Biochemist: The target is a RES domain-containing protein from Gammaproteobacteria. Its site mixes greasy helical surface with loops bearing charges and exposed backbone. How does a minibinder cover the grease without stranding the polar groups?

The target sequence is: MTLAYRVADRRHPLFDGGGAALRGARWNSVGRRVIYACDTLAGAMLEVLAHLPTTRFPRHHAYIRIEIPAAVSCLTADLTELPDWSAPESPAARRYGDRWLGERRACVLHVPSVIVPEGCNLLINPLHPEFEHLRASAPLDLHWDARLFGSDV

The starting binder, our first reference, is: MSEEEKEERRKRYYRGMEIFATVELTVDNMIKEAGDDKEAVAELKEVLKEVQEYAKAFFAQFPDLDNQ

Co-folded model of the target and the binder:
């Protein structure tokens, strides 16, 4: 059993990959459902803030705990195939993620992080057959300090 | 390193300062809201320690700026 954490805007479903599909992200093109999570709550919170415009308040962000059974398939991204994965809008990172999603080789993929040098990020493919074995909690509150933000999101 | 690269590096540094400070304050608030729930408080204190360790690793990439 492995725990993962996802911090996201609770006004939308937190465990269906819809947000990433709507906007695209580092590891997926628009239209591809994928769930971005971290193996620590600290990492998940840092990742959200790293991707928000400066001064925006994550007023509606909450977190979920994700239980990943040990039998669920996991892979680690091969960084030797990923020059410049950390560059803004890296085409290599996006192509790698899109291929991984389409091939469905594993339900979970460990990927590197720009804000956490040790790496803490994982991608979950909701279209993988093993996804139905994962469990997510109800949304849990984050108590963001409003004094640090200029305006609501 | 070009002037553009130096400026991008500086932006990353100060953005990191903002992000890590914000998360630390948020976890502090979560600890306060947990109150007497000793198990929740202990878990959140571990989260705070993780944030601080991640910050140490992040700022180690900027030794020229972190000493100022």
């Amino acid at each position: 059993m492995t725990l993962a954490y996802r911090v996201a805007d609770r006004r939308h479903p937190l465990f269906d990959g819809g947000g990433a599909a709507l906007r695209g992200a580092r590891w997926n093109s628009v239209g591809r459902r994928v769930i971005y999570a971290c193996d620590t709550l600290a990492g998940a919170m840092l990742e959200v803030l790293a991707h928000l415009p400066t001064t925006r308040f994550p007023r509606h962000h909450a977190y979920i705990r994700i239980e990943i059974p040990a039998a669920v398939s996991c892979l680690t991204a091969d960084l030797t195939e990923l020059p410049d994965w950390s560059a803004p809008e890296s085409p290599a990172a996006r192509r790698y993620g899109d291929r991984w999603l389409g091939e469905r080789r594993a339900c979970v993929l460990h990927v590197p992080s720009v804000i956490v040098p040790e790496g803490c990020n994982l991608l979950i493919n909701p279209l993988h057959p093993e996804f139905e074995h994962l469990r997510a909690s109800a949304p849990l509150d984050l108590h963001w300090d409003a004094r640090l933000f200029g305006s609501d999101v | 390193m070009s002037e553009e690269e130096k400026e991008e590096r500086r932006k990353r540094y100060y953005r990191g300062m903002e992000i890590f400070a914000t998360v630390e304050l948020t976890v502090d608030n979560m600890i306060k809201e947990a109150g007497d729930d000793k198990e929740a408080v202990a878990e959140l204190k571990e989260v705070l320690k993780e944030v601080q360790e991640y910050a140490k690793a992040f700022f180690a990439q900027f030794p020229d700026l972190d000493n100022q």

Structural biologist: It lays two helices across the site. Every structure and change in binding we discuss is computed, and none is measured.

Biochemist: Gain, loss or no change from the binder swaps R15N and Y54Q?

Structural biologist: A large predicted loss. In helix 1, R15 hydrogen-bonds to the backbone of target L49 and L52; the shorter asparagine holds nothing steadily. In helix 2, Y54 hydrogen-bonds to target T40 and covers A42 and L46. Glutamine gives those up, though it bonds to the E118 backbone. Either swap could be costly.

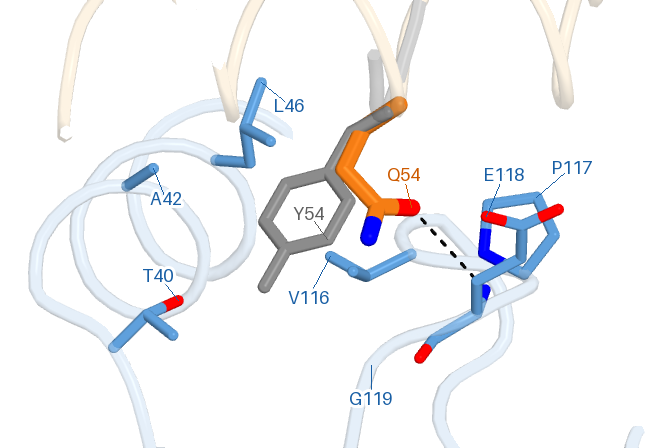
Y54Q near target T40, A42, L46 and E118, with the old side chain gray, the new one orange and target residues blue. Throughout, dashed lines are the polar contacts of just the one model drawn; the text goes by what most predictions agree on, which may be fewer bonds.

Biochemist: Say whether E50Q with F58Y raises binding.

Structural biologist: It does, in the prediction. Both sit in helix 2. Q50 sheds a charge and adds target A42 to its T40 contact, while Y58 keeps a ring against target I115. The round doesn't separate their contributions, and both enter the reference.

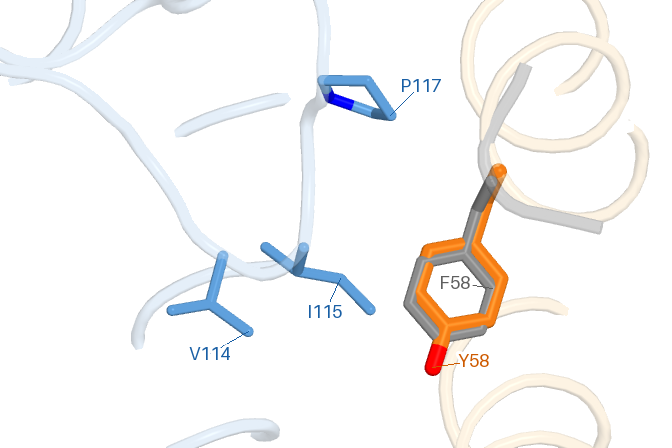
F58Y beside target V114, I115 and P117.

Biochemist: How do E18D and V27I change affinity for the target?

Structural biologist: They probably lower it. In helix 1, D18 loses glutamate's faint touch on target T54, and I27, though larger than valine, only grazes target M45. Binder R15 also loses its backbone bonds to L49 and L52, which may matter more.

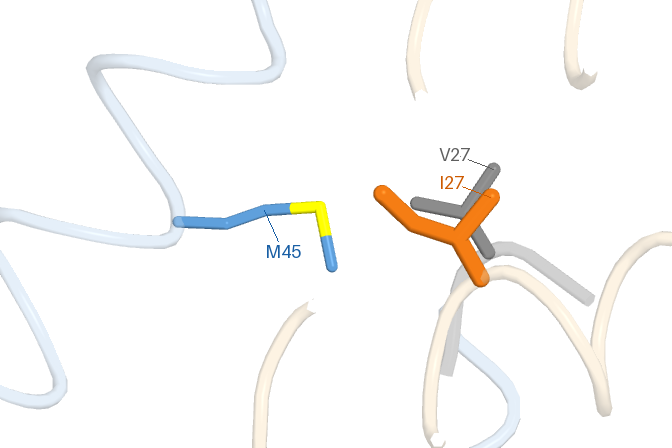
V27I beside target M45.

Biochemist: If the binder carried M17K and E18P, would its binding get stronger?

Structural biologist: Yes, it is predicted to. Position 17 makes no steady contact either way, and P18 just brushes target L148. Elsewhere, binder N29 gains a hydrogen bond to target D145 and Y58 meets P117. Proline might subtly reshape helix 1, but the direct contacts don't explain the gain. Both swaps join the reference.

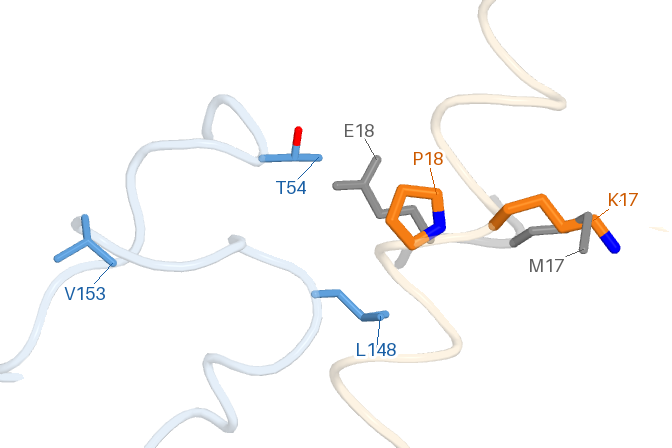
E18P and M17K with target T54, L148 and V153.

Biochemist: Is the R15K, V23L variant going to bind worse?

Structural biologist: Yes, worse in the model. R15 now bonds to the backbone of target L49, A50 and L52, whereas lysine, lacking the broad guanidinium, keeps only A50. L23 adds target L49 to valine's M45 and L46, but binder F20 and V27 lose contacts, perhaps through crowding.

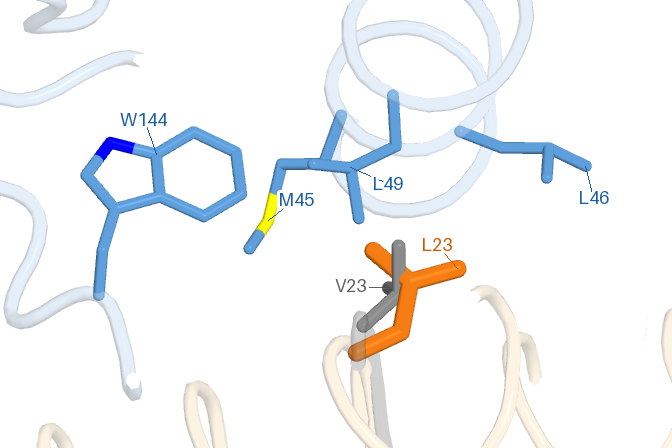
V23L among target M45, L46, L49 and W144.

Biochemist: I19R with E43T: good idea or bad for binding?

Structural biologist: Bad; predicted binding drops sharply. R19 keeps isoleucine's contacts with target L49 and A50 and adds a backbone hydrogen bond, but brings charge onto a greasy patch. In helix 2, T43 loses glutamate's salt bridge to target R65. Both could hurt.

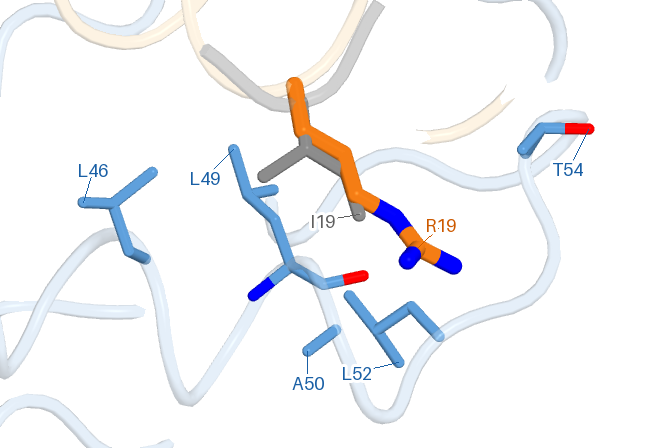
I19R near target L46, L49, A50 and L52.

Biochemist: Gain, loss or no change from F20I and T22A?

Structural biologist: A large computed loss. In helix 1, F20 spans target L46 and I115, while isoleucine scarcely reaches L46. A22 keeps target F149 and picks up L148, but loses threonine's L49 and F57. The smaller side chains probably leave hydrophobic surface uncovered.

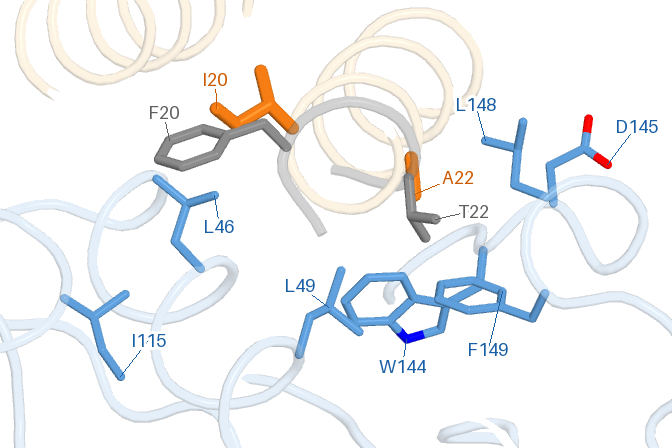
T22A and F20I with target L46, L49, I115, L148 and F149.

Biochemist: Say whether M30E with A57P raises binding.

Structural biologist: It doesn't; predicted binding is flat. Binder M30 only skims target M45 and Y63, whereas E30 meets L142 and hydrogen-bonds to H143. In helix 2, P57 sits closer against target P117 than alanine does. Binder N29 trades D145 for H143, and the new bonds may merely repay the cost of shedding water. The reference stays.

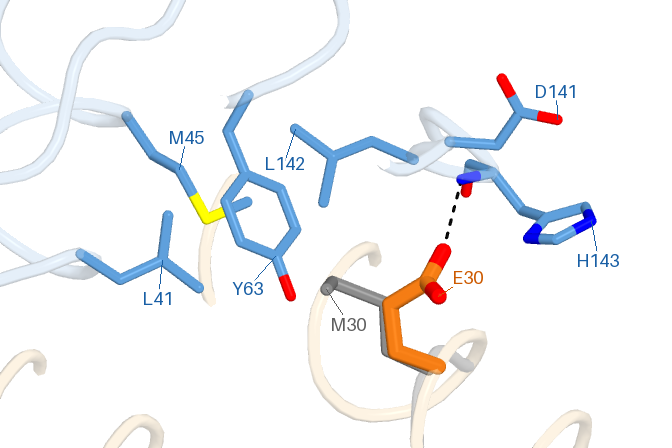
M30E near target M45, Y63, L142 and H143.

Biochemist: How does M30E change affinity when paired with E43I?

Structural biologist: The pair probably lowers it. E30 bonds to target H143 as before, but I43 cannot form the salt bridge to target R65. Comparison with the previous round points to that missing bridge, although A57P is absent too.

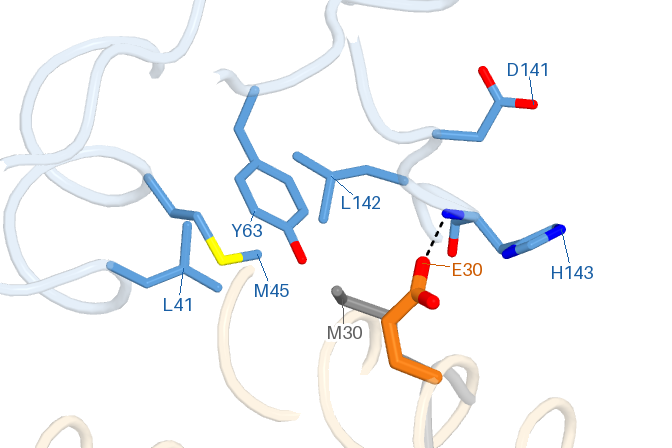
M30E with target L41, L142 and H143.

Biochemist: If the binder carried F20I and T26S, would binding get stronger?

Structural biologist: No, it is expected to weaken greatly. I20 again loses target I115. In helix 1, S26 keeps threonine's bond to the target D145 backbone and its W144 contact, but without the methyl it loses M45. Both swaps thin the hydrophobic contact.

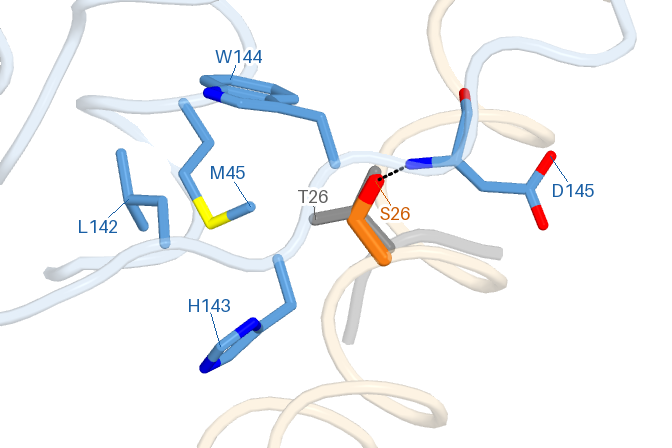
T26S beside target M45, W144 and D145.

Biochemist: Is the F20Y, V23A variant going to bind worse?

Structural biologist: Yes, worse by prediction. Y20 retains target L46 and I115 and adds a hydrogen bond to the I115 backbone. A23 keeps L46 but loses M45, and binder T26 loses its bond to D145. An added hydrogen bond is no guarantee of a gain.

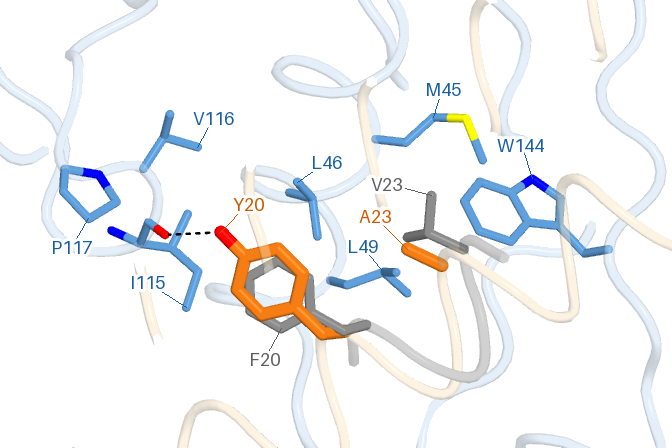
F20Y and V23A with target M45, L46 and I115.

Biochemist: L25Q with T26I: good idea or bad?

Structural biologist: Bad; modelled binding drops. Binder L25 lies along target D145, R147 and L148, and glutamine keeps only L148. I26 preserves the M45 and W144 contacts but has no hydroxyl for the D145 backbone. Binder N29 lets go of D145 too, so the hold on that loop seems to loosen.

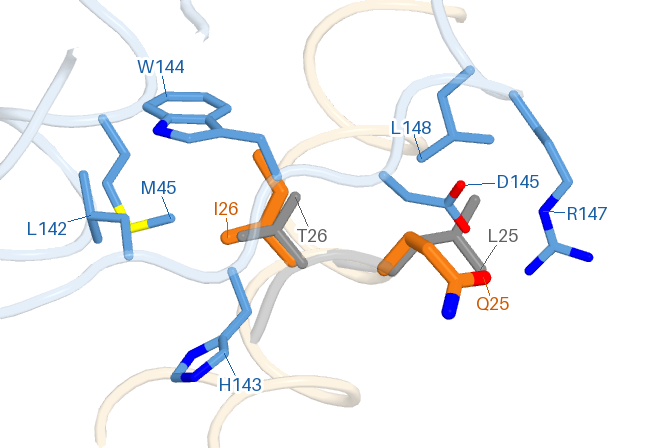
T26I and L25Q near target W144, D145, R147 and L148.

Biochemist: Gain, loss or no change from F20E and T22K?

Structural biologist: A heavy predicted loss. E20 loses target I115 and hardly meets L46. K22 leaves target L49 and F57, touching L148 and F149 instead. Both put charges among hydrophobic side chains, which is probably expensive.

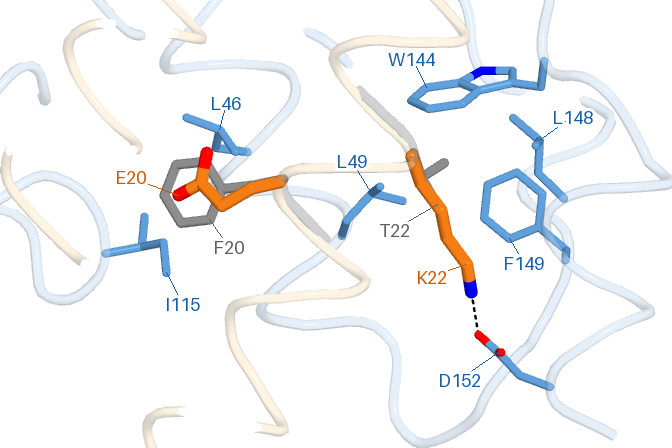
T22K and F20E with target L46, L49, I115 and F149.

Biochemist: Say whether V23W with E33A raises binding.

Structural biologist: It doesn't; it lowers predicted binding greatly, and the binder can't be placed reliably. Binder E33 only brushes target H143, whereas V23 nestles against M45 and L46. I suspect tryptophan is too bulky there, but have no trustworthy new contacts to show it.

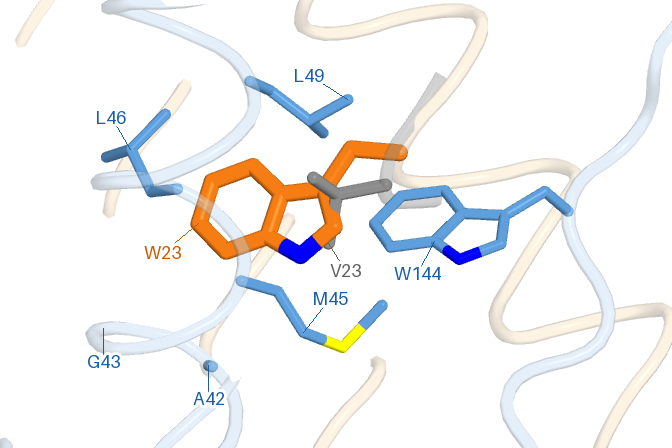
V23W with target A42, M45, L46 and L49.

Biochemist: How do V23S and T26K change affinity?

Structural biologist: They probably lower it a lot. The binder shifts, and S23 loses target M45, only skimming L46 and L49. K26 abandons M45, W144 and D145, bonding instead to the backbone of target P53 and R56. That seems a poor substitute for the original fit.

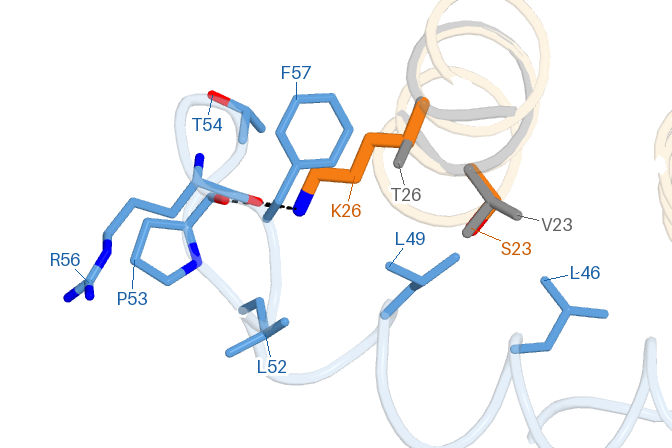
T26K and V23S near target L46, L49, P53 and R56, with the old binder laid onto the new pose.

Biochemist: If the binder carried I19W and Q61D, would binding get stronger?

Structural biologist: No, it is predicted to weaken. W19 keeps target L49 and A50, bonds to the L49 backbone and reaches I115, but binder F20 loses I115, so the rings may compete. In helix 2, D61 loses glutamine's light touch on target P117.

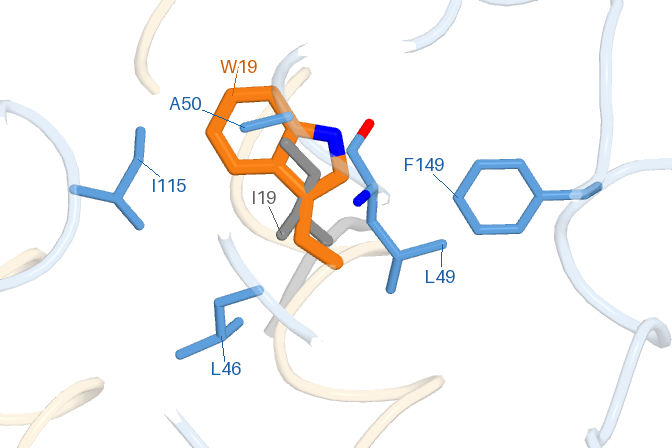
I19W among target L46, L49, A50 and I115.

Biochemist: Is the V23A, Q50E variant going to bind worse?

Structural biologist: No, about equally in the model, so the reference stands. A23 loses target M45, and the restored E50 loses A42. Unless the swaps offset each other, both are tolerated. That hints that F58Y drove its round's gain, and that F20Y hurt when paired with V23A.

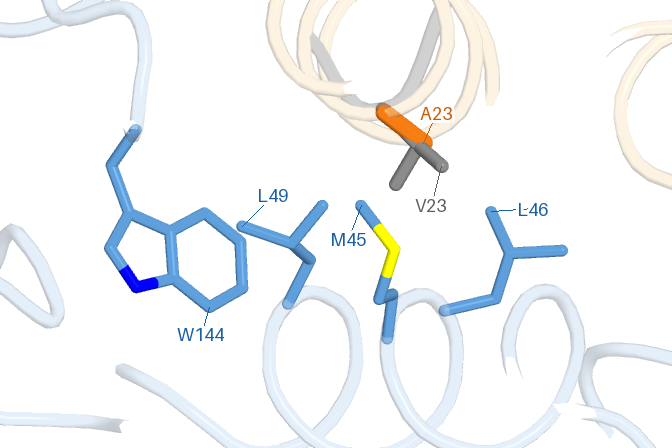
V23A beside target M45, L46 and L49.

Biochemist: V23W with Y54Q: good idea or bad?

Structural biologist: Bad; computed binding drops steeply, with no dependable binding arrangement. W23 may again crowd target M45 and L46, while Q54 lacks the ring that covers A42 and L46. Each has already appeared in a large loss, so neither takes sole blame.

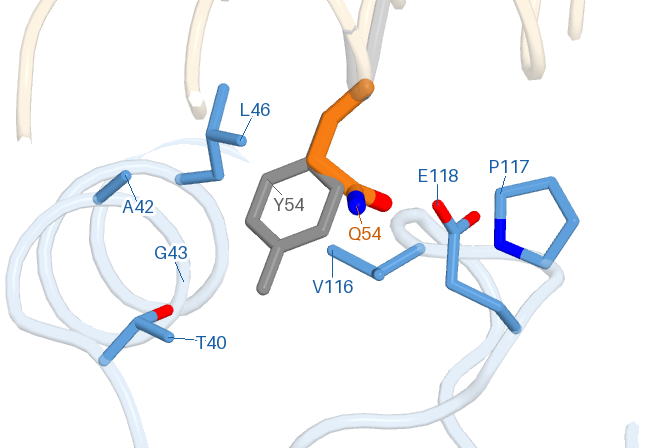
Y54Q near target T40, A42, L46 and E118, with the variant laid onto the earlier design's pose.

Biochemist: Gain, loss or no change from T22R and V23I?

Structural biologist: A large predicted loss. R22 keeps target L49 but trades F57 and F149 for T54 and L148. I23 adds target A42 to valine's contacts, and binder T26 loses its bond to D145. Extra bulk may push helix 1 out of position.

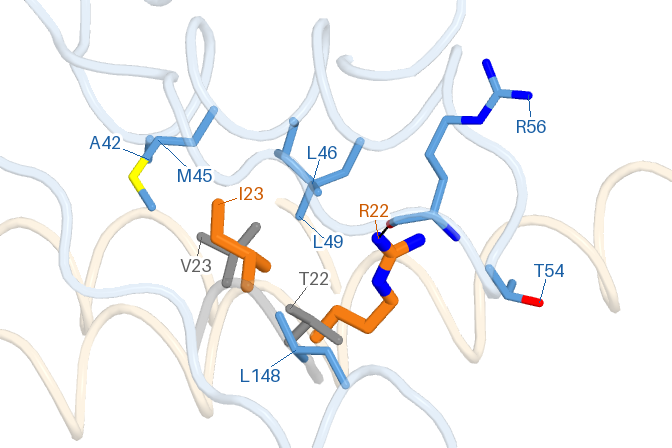
T22R and V23I with target A42, M45, L49, T54 and L148.

Biochemist: Which design comes out best?

Structural biologist: The one carrying M17K, E18P, E50Q and F58Y. It is predicted to bind far better than the start, with a confidently modelled interface.

Its sequence is: MSEEEKEERRKRYYRGKPIFATVELTVDNMIKEAGDDKEAVAELKEVLKQVQEYAKAYFAQFPDLDNQ

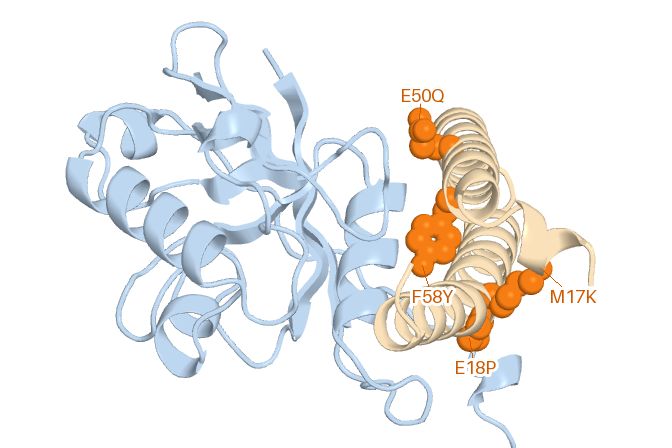
The final complex, with the target pale blue, the binder pale orange and side chains that differ from the start as orange spheres.

Biochemist: So what does this target want from a binder?

Structural biologist: The swaps come in pairs, so single-position preferences are inferences. On helix 1, the predictions favor hydrophobic I19 against target L49 and A50, aromatic F20 across L46 and I115, and L25 along L148. They favor compact T22 by L49, F57 and F149, and valine or perhaps alanine at 23 by L46. T26 offers both a methyl for target M45 and a hydroxyl for the D145 backbone, while R15 reaches the backbone around L49 to L52.

On helix 2, they favor acidic E43 opposite target R65, Y54 for both its ring and its bond to T40, and Y58 over I115 and P117. Binder positions 30, 50 and 57 look more forgiving. The predictions argue against charges at 19, 20, 22 and 26, bulk at 23, and giving up the rings at 20 and 54, even when a new hydrogen bond comes in exchange.